# Fitting a nanobody to a TIGR04076 family protein

How does a binder cover an oily patch without burying the polar groups beside it unpaired? That is the problem posed by this bacterial TIGR04076 family protein, whose helices present methionine, phenylalanine and alanine next to a glutamate and a loop bearing amides and acids.

Target sequence: MRDPMLTAFAKEMLKMSDEDIEKVPPEQEQDFKNAMANFAKYRLVAEVAQARYCAAGVHVGQKLVLNGVQIDGDASDCPLCVGLIAPLERAWAVFLDRCYKNRDLTAPLGGVRCADPGLDAGGLGSVLFDVRIEEIG

Starting nanobody: EVQLVESGGGLVQPGGSLRLSCAASGRTDGIVIMGWFRQAPGQEREFVALIVLKSGTTDYSDSAKGRFTISRDNAKNTVYLQMNSLKPEDTGVYFCAAIARGYFASLYWGQGTQVTVSS

In silico complex, binder last:
Amino acid sequence: MRDPMLTAFAKEMLKMSDEDIEKVPPEQEQDFKNAMANFAKYRLVAEVAQARYCAAGVHVGQKLVLNGVQIDGDASDCPLCVGLIAPLERAWAVFLDRCYKNRDLTAPLGGVRCADPGLDAGGLGSVLFDVRIEEIG
Amino acid sequence: EVQLVESGGGLVQPGGSLRLSCAASGRTDGIVIMGWFRQAPGQEREFVALIVLKSGTTDYSDSAKGRFTISRDNAKNTVYLQMNSLKPEDTGVYFCAAIARGYFASLYWGQGTQVTVSS
């Protein structure tokens, strides 16, 4: 790891040893620098587009906001349904790759469904989120 | 969510001094490290100095050691770069940078302030 700011963060905040800091390959260091810059500018938003019989009480217009690798509890007004975790993580993985590799962050992500298959398919509720990347600010 | 505004740049003769300021605003409670970089015409942006805000730990490039001092005013979310014994090779755009620890480590940059050292 050669970047002084990232090295200071790794040492002082992450408490990484000097040996482990030296092991970071240049390409991986560049990915982290790209992600840090993109996370300063962009966030992932999952907005409820459709909601039917959701046991978690989710309704249209509610949002889950992800900043970096965490859900922003202050910016989110939607309960996190356990059945949404895996589908949402897949959308997040795409966002993360775009941030690491400086890909097109404006490209659509599409929709994500809660794991509940709905009344006609042996479940009860049906929730569709519209997932997008937004500029912060 | 963090904005950085540099000031204090200008034209100065060799051997002179300048004091740069960088004020942080927005969600500043997560800022952990601030620093200065510079970019000379036709060159890559290069590290000058950094400070870890909590501990006060500093680091300097070889070209800055002994001539430049980074300091902080945590109450104002501001860092300063005192530049003494300026040389023509110090000419360039000086950028403030900040790492904020919140939901992830985020790196923010200011717009830069021009420093010109010329007789």

Residues are numbered sequentially along each chain, not by an antibody scheme. At the start, the binder's CDR1 and CDR2 loops cover the target helix from Pro4 to Met13, while CDR3 also reaches the target's Met36 to Ala40 and the loop around Gln70.

Every structure and every effect on binding here comes from computation, with no experiment behind it. Each mutant is compared with the parent sequence, the best design up to that point.

## 1. What do R27T and A105F do?

Predicted affinity is about the same, so the parent sequence stays. In CDR1, Thr27 gives up a salt bridge to the target's Asp72. In CDR3, Phe105 keeps target Phe9 and trades Met36 for Met13. The edits may each matter little, or they may cancel.

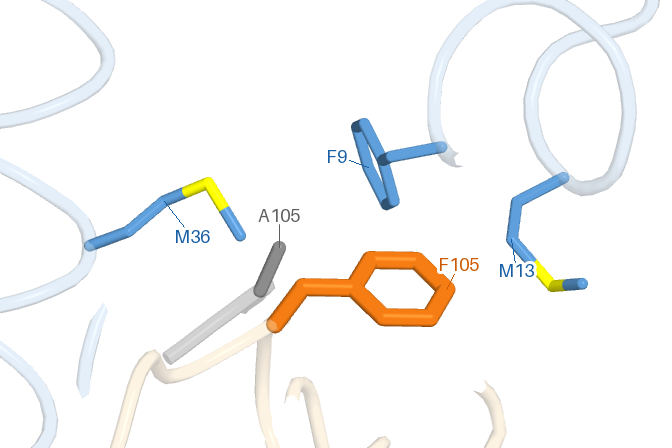
A105F beside target Phe9, Met13 and Met36, with the old side chain gray, the new one orange and target residues blue. Throughout, dashed lines are the polar contacts of just the one model drawn; the discussion ignores those that don't recur across predictions.

## 2. How do M34T and S106G fare?

Predicted affinity is higher, and both edits are carried forward. Binder residue 34 only grazes target Met5, before and after. Gly106 loses serine's packing against target Ala40, while the binder's Tyr103 gains a backbone hydrogen bond to target Asn67. Glycine may let CDR3 settle differently, though neither edit can be credited alone.

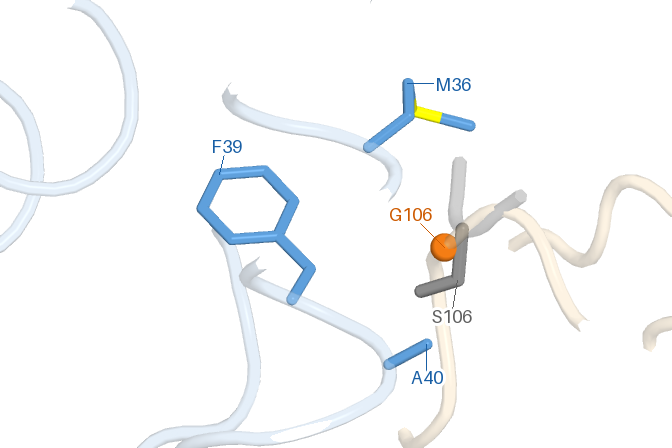
S106G beside target Met36, Phe39 and Ala40.

## 3. What follows from A98L and Y103N?

Predicted affinity hardly moves, and neither edit is kept. Binder residue 98 stays at the fringe of target Met5. Where Tyr103 lay along the target's polar loop, Asn103 hydrogen-bonds to its Gln70 and Asp72, perhaps replacing packing with bonds of similar worth.

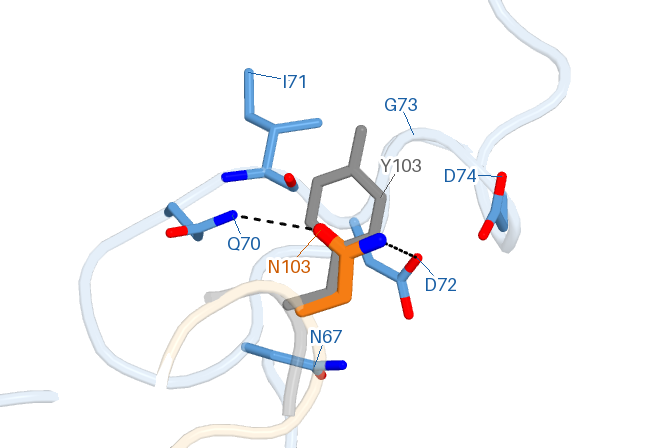
Y103N beside target Asn67 and Gln70 through Asp74.

## 4. What about R27P, V32Y, I99V and F104Y together?

This mutant has much lower predicted affinity and is dropped. Pro27 loses a salt bridge to target Asp74, and Tyr32 leaves target Phe9 to hydrogen-bond with the Glu12 backbone. Val99 retains target Met5 and Phe9, while Tyr104 finds no lasting partner. Poorer cover of Phe9 is one possible cause.

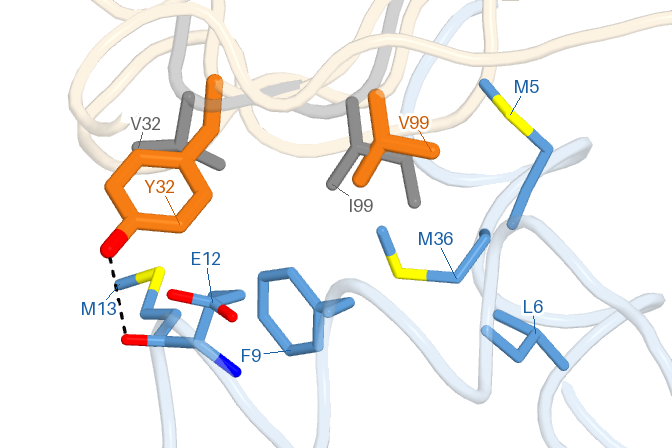
I99V and V32Y among target Met5, Phe9, Glu12 and Met13.

## 5. Where do R27I, G35R, G102S and L107V lead?

Predicted affinity is far lower, and the parent sequence stands. The mutant cannot be placed reliably on the target, so its contacts are unknown. The binder's Gly35 lay near target Met5, where a long, charged arginine plausibly has no room.

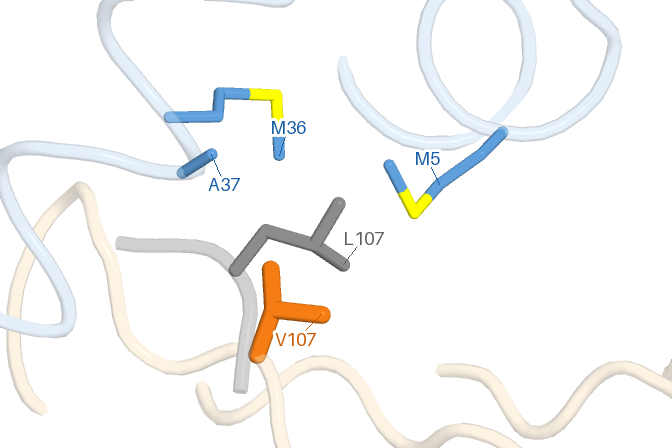
L107V with target Met5, Met36 and Ala37.

## 6. What if G35R comes with V32I, L50F and T57R?

Again predicted affinity is far lower, and nothing is kept. No dependable bound arrangement emerges. The recurrence casts suspicion on the binder's Arg35, but Phe50 also puts a rigid ring where CDR2's leucine fitted against target Pro4, Met5 and Ala8.

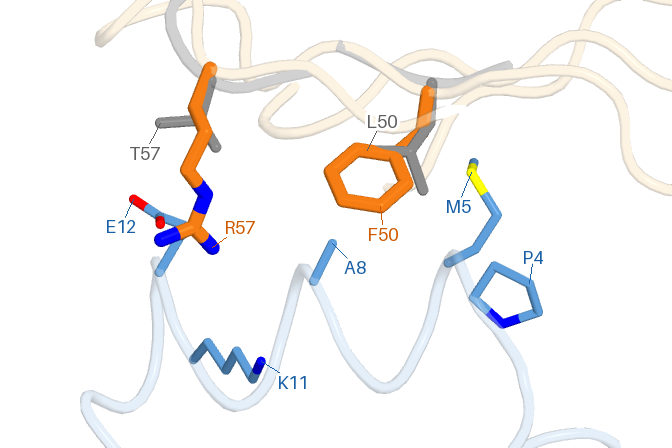
L50F and T57R, laid onto the parent sequence's pose, near target Pro4, Met5, Ala8, Lys11 and Glu12.

## 7. How does the design respond to V32F and Y108M?

Its predicted affinity is lower, so both are discarded. Phe32 shifts from target Phe9 toward Glu12, and Met108 largely loses tyrosine's contact with target Ala40. Both rings tried at binder position 32 miss Phe9, suggesting that compact valine fits this spot better.

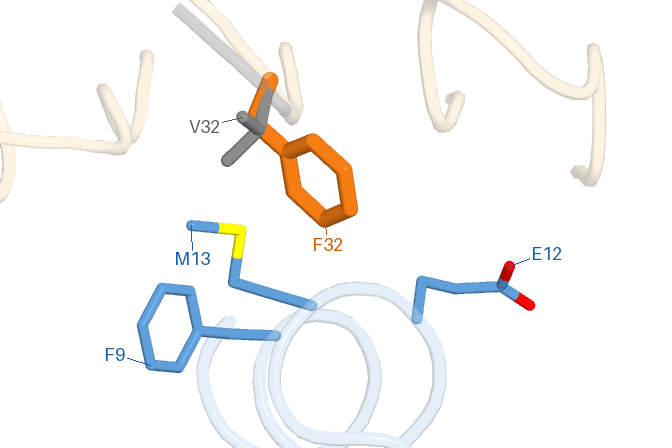
V32F beside target Phe9, Glu12 and Met13.

## 8. What comes of G102D and L107G?

The pair lowers predicted affinity and is set aside. Gly107 preserves the backbone hydrogen bond with target Met36 but has no side chain to lay against it. Asp102 hardly engages target Gln70 and brings negative charge toward an acidic loop. Either could be costly.

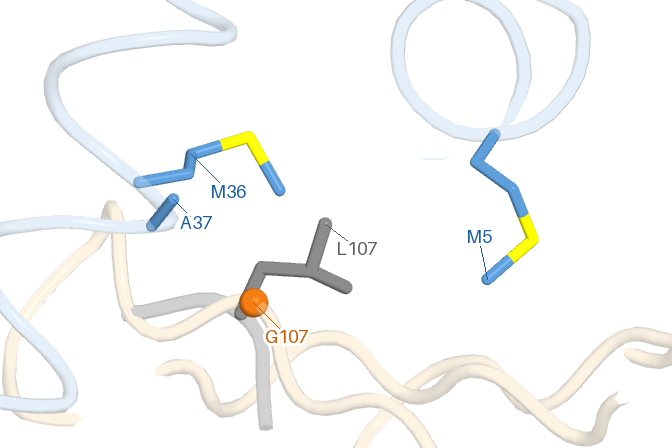
L107G beside target Met5, Met36 and Ala37.

## 9. What happens with L50K and V52S?

Predicted affinity is much lower, leaving the parent sequence in place. Lys50 forms a salt bridge with target Glu12 and Ser52 hydrogen-bonds to it, but leucine's packing against target Pro4 and Met5 is gone. Polar bonds must compete with water, and these probably cannot repay the lost hydrophobic contact.

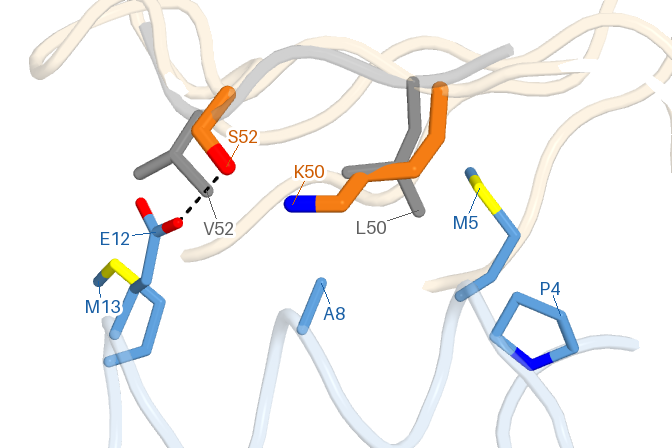
L50K and V52S along target Pro4, Met5, Ala8 and Glu12.

## 10. How do I99L and G106W compare?

They give far lower predicted affinity and are not retained. Leu99 exchanges target Phe9 for Met36, while Trp106 rests on target Phe39 and Ala40. The binder's Val32 and Arg101 also lose Phe9, so the bulky indole or leucine's different branching may displace the loops.

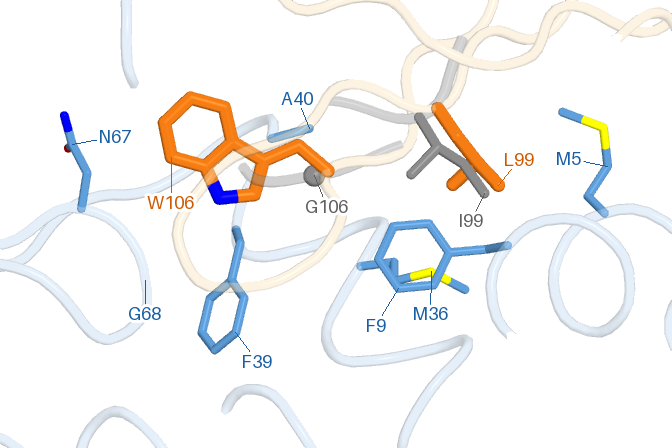
I99L and G106W among target Met5, Phe9, Met36, Phe39 and Ala40.

## 11. What do L50F and V52F bring?

Predicted affinity is much lower, and neither goes forward. No trustworthy structure of the complex results. The binder's Leu50 and Val52 lay directly against the target helix from Pro4 to Glu12, where two rings may be too much bulk.

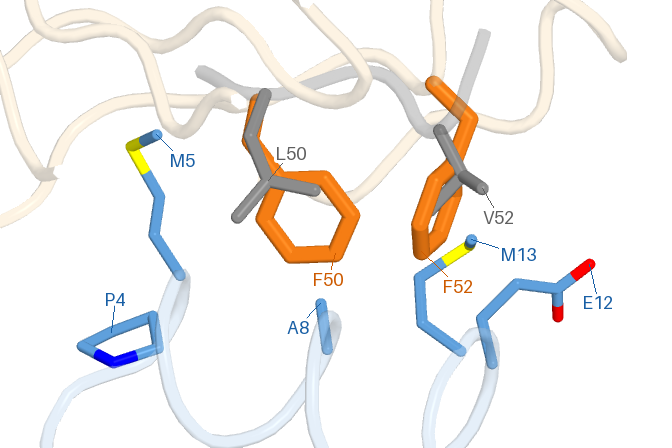
L50F and V52F with target Pro4, Met5, Ala8 and Glu12.

## 12. What is the effect of T34S and R101Y?

Predicted affinity is essentially unchanged, so the parent sequence remains. Ser34, like threonine, only brushes target Met5. Tyr101 covers target Phe9 and Met13 as arginine did, suggesting that this CDR3 position needs nonpolar surface more than charge.

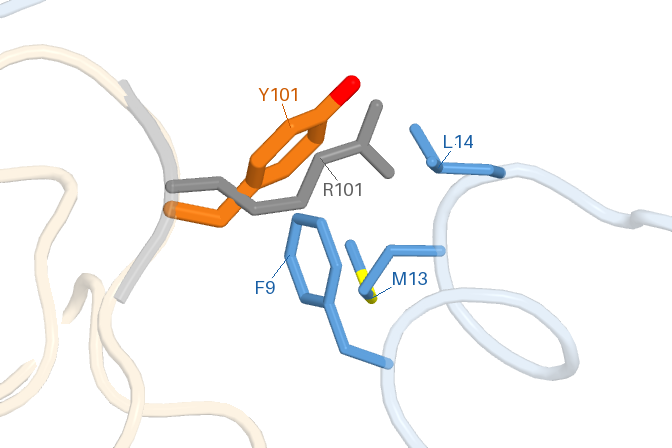
R101Y beside target Phe9, Met13 and Leu14.

## 13. Where do L50Y and A100T take us?

The result is lower predicted affinity, and both are dropped. Tyr50 keeps target Ala8 but loses Pro4 and Met5, as lysine did. Thr100 makes little contact, and the neighbouring Arg101 comes away from target Phe9 and Met13. Thinner packing along this helix is a likely explanation.

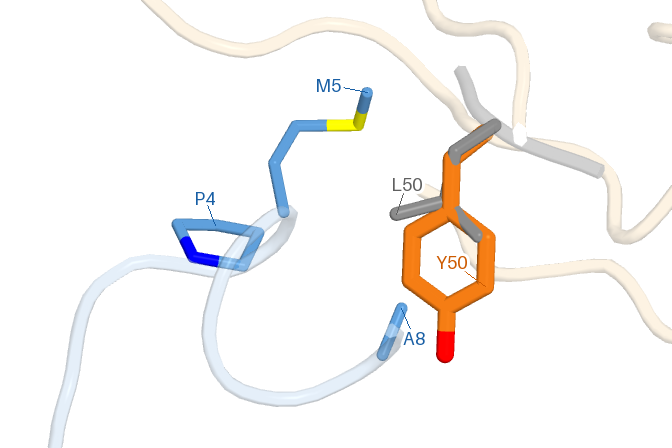
L50Y beside target Pro4, Met5 and Ala8.

## 14. What if R101Y is paired with Y103L?

Predicted affinity is higher, and this mutant becomes the parent sequence. Tyr101 again lies against target Phe9 and Met13, while Leu103 makes a more compact contact with the target loop, at Asn67 and Asp72. The earlier neutral result with R101Y points toward leucine or the combination, but the contacts do not clearly explain the gain.

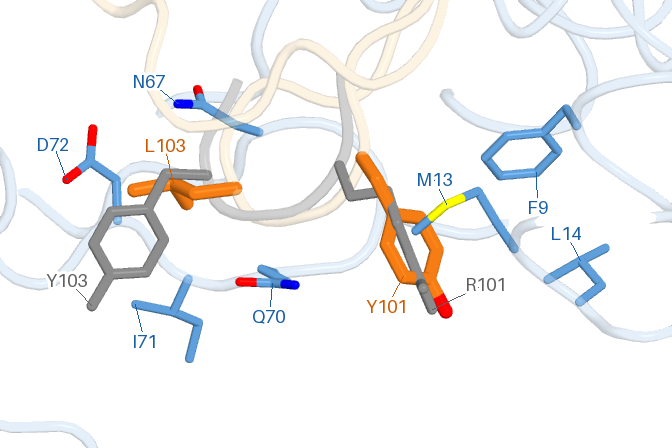
Y103L and R101Y among target Phe9, Met13, Asn67, Gln70 and Asp72.

## 15. How do I33V, V52T, F104K and A105P play out?

Together they raise predicted affinity, and all are carried forward. Val33 retains target Met5, Ala8 and Phe9, and Thr52 retains target Glu12, which gains a backbone hydrogen bond from the binder's Ser55. Lys104 forms a salt bridge with target Asp72, despite nearing the like charge of Arg43. Pro105 nestles against target Phe39 and Asn67 and may stiffen CDR3. The credit cannot be divided.

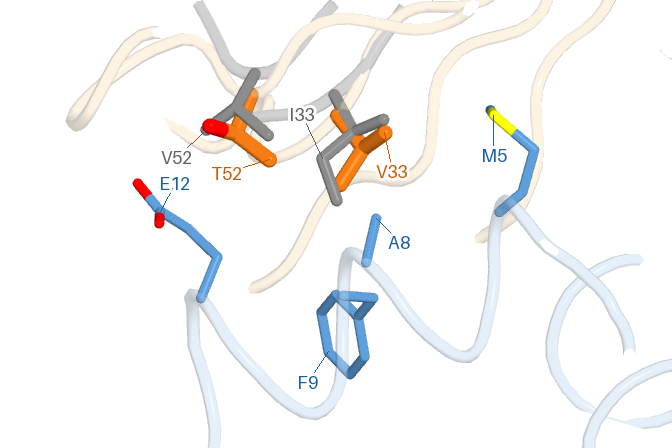
I33V and V52T along target Met5, Ala8, Phe9 and Glu12.

## 16. What results from V33Q and G102Y?

Predicted affinity is far lower, so neither is kept. Gln33 hydrogen-bonds to the backbone of target Ala8 and Phe9 but loses Met5. Tyr102 reaches target Met13, and the binder's Ser55 loses its bonds to target Glu12. Burying an amide on an oily surface may cost more than its bonds return.

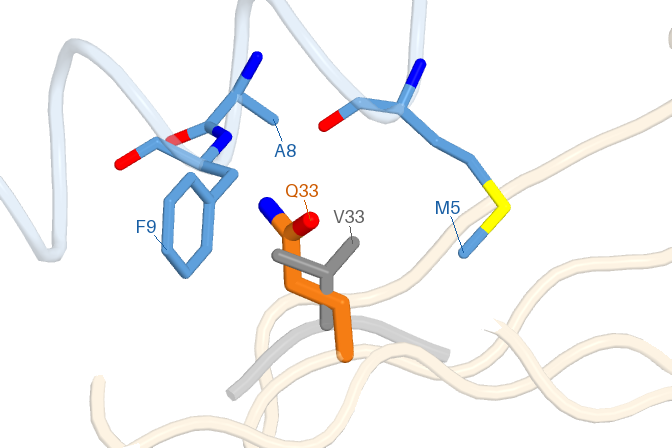
V33Q beside target Met5, Ala8 and Phe9.

## 17. What should we expect from R27F and T34D?

Predicted affinity stays about level, and the parent sequence holds. Phe27 gives up the salt bridge to target Asp74, while Asp34 remains marginal to target Met5. As in the first mutant, the binder's Arg27 looks dispensable.

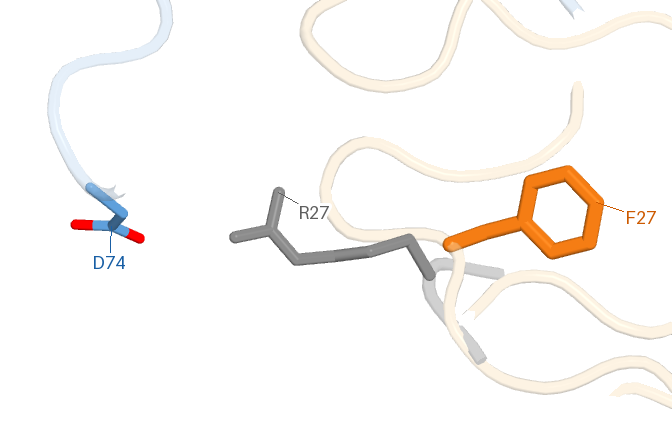
R27F with target Asp74.

## 18. What do G102H and G106A do?

Predicted affinity is higher, and both are adopted. Ala106 sets its methyl group against target Phe39 and Ala40, which glycine only skimmed. His102 has no stable target contact, but Tyr101 gains a hydrogen bond to target Gln70, and Lys104 gains one to the target's Phe39 backbone. Either edit may help seat CDR3.

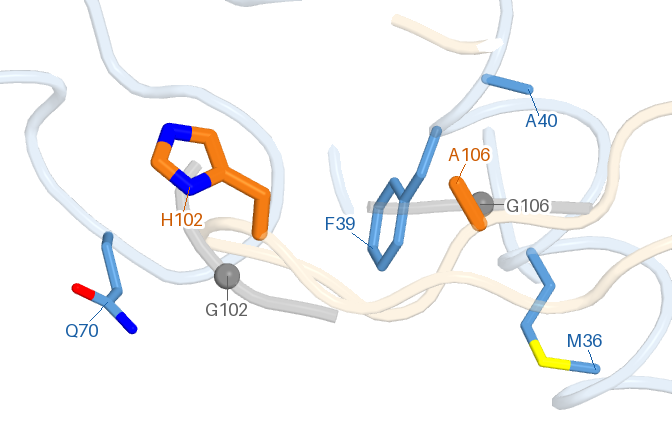
G106A and G102H with target Met36, Phe39, Ala40 and Gln70.

## What does this target want from a binder?

The best design carries I33V, M34T, V52T, R101Y, G102H, Y103L, F104K, A105P and S106A. Its predicted affinity is far higher than that of the starting nanobody, and its interface is modelled with confidence.

Final sequence: EVQLVESGGGLVQPGGSLRLSCAASGRTDGIVVTGWFRQAPGQEREFVALITLKSGTTDYSDSAKGRFTISRDNAKNTVYLQMNSLKPEDTGVYFCAAIAYHLKPALYWGQGTQVTVSS

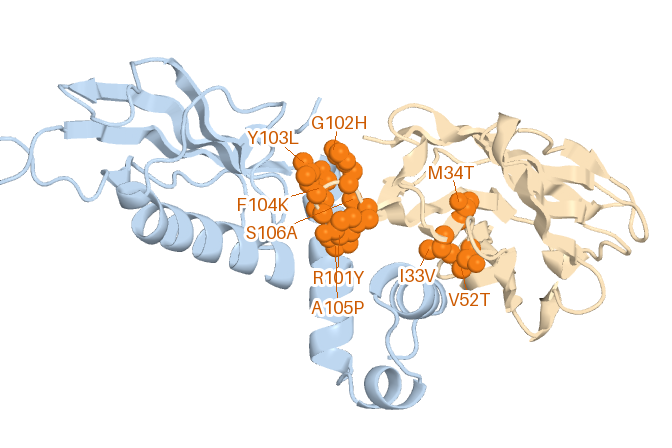
The whole final complex, with the target pale blue, the binder pale orange and side chains that differ from the start as orange spheres.

Along the target helix from Pro4 to Met13, the predictions favor moderately sized aliphatic side chains: the binder's Val32, Val33, Leu50 and Ile99, supported by framework Phe37 and Phe47. The target's Glu12 is met by small, neutral Thr52 and Ser55.

In CDR3, they favor Tyr101 bridging target Met13 and Gln70, with Leu103 and Lys104 against the polar loop. Compact Pro105 and Ala106 fit around target Phe39, Leu107 holds target Met36 through both backbone and side chain, and Tyr108 covers target Ala40. Binder positions 27 and 34 appear more tolerant.

Because the edits came in groups, the warnings are inferences. The predictions disfavor rings at binder positions 32, 50 and 52, arginine at 35, tryptophan at 106 and glycine at 107. They also argue against trading hydrophobic cover at 33 or 50 for new polar bonds.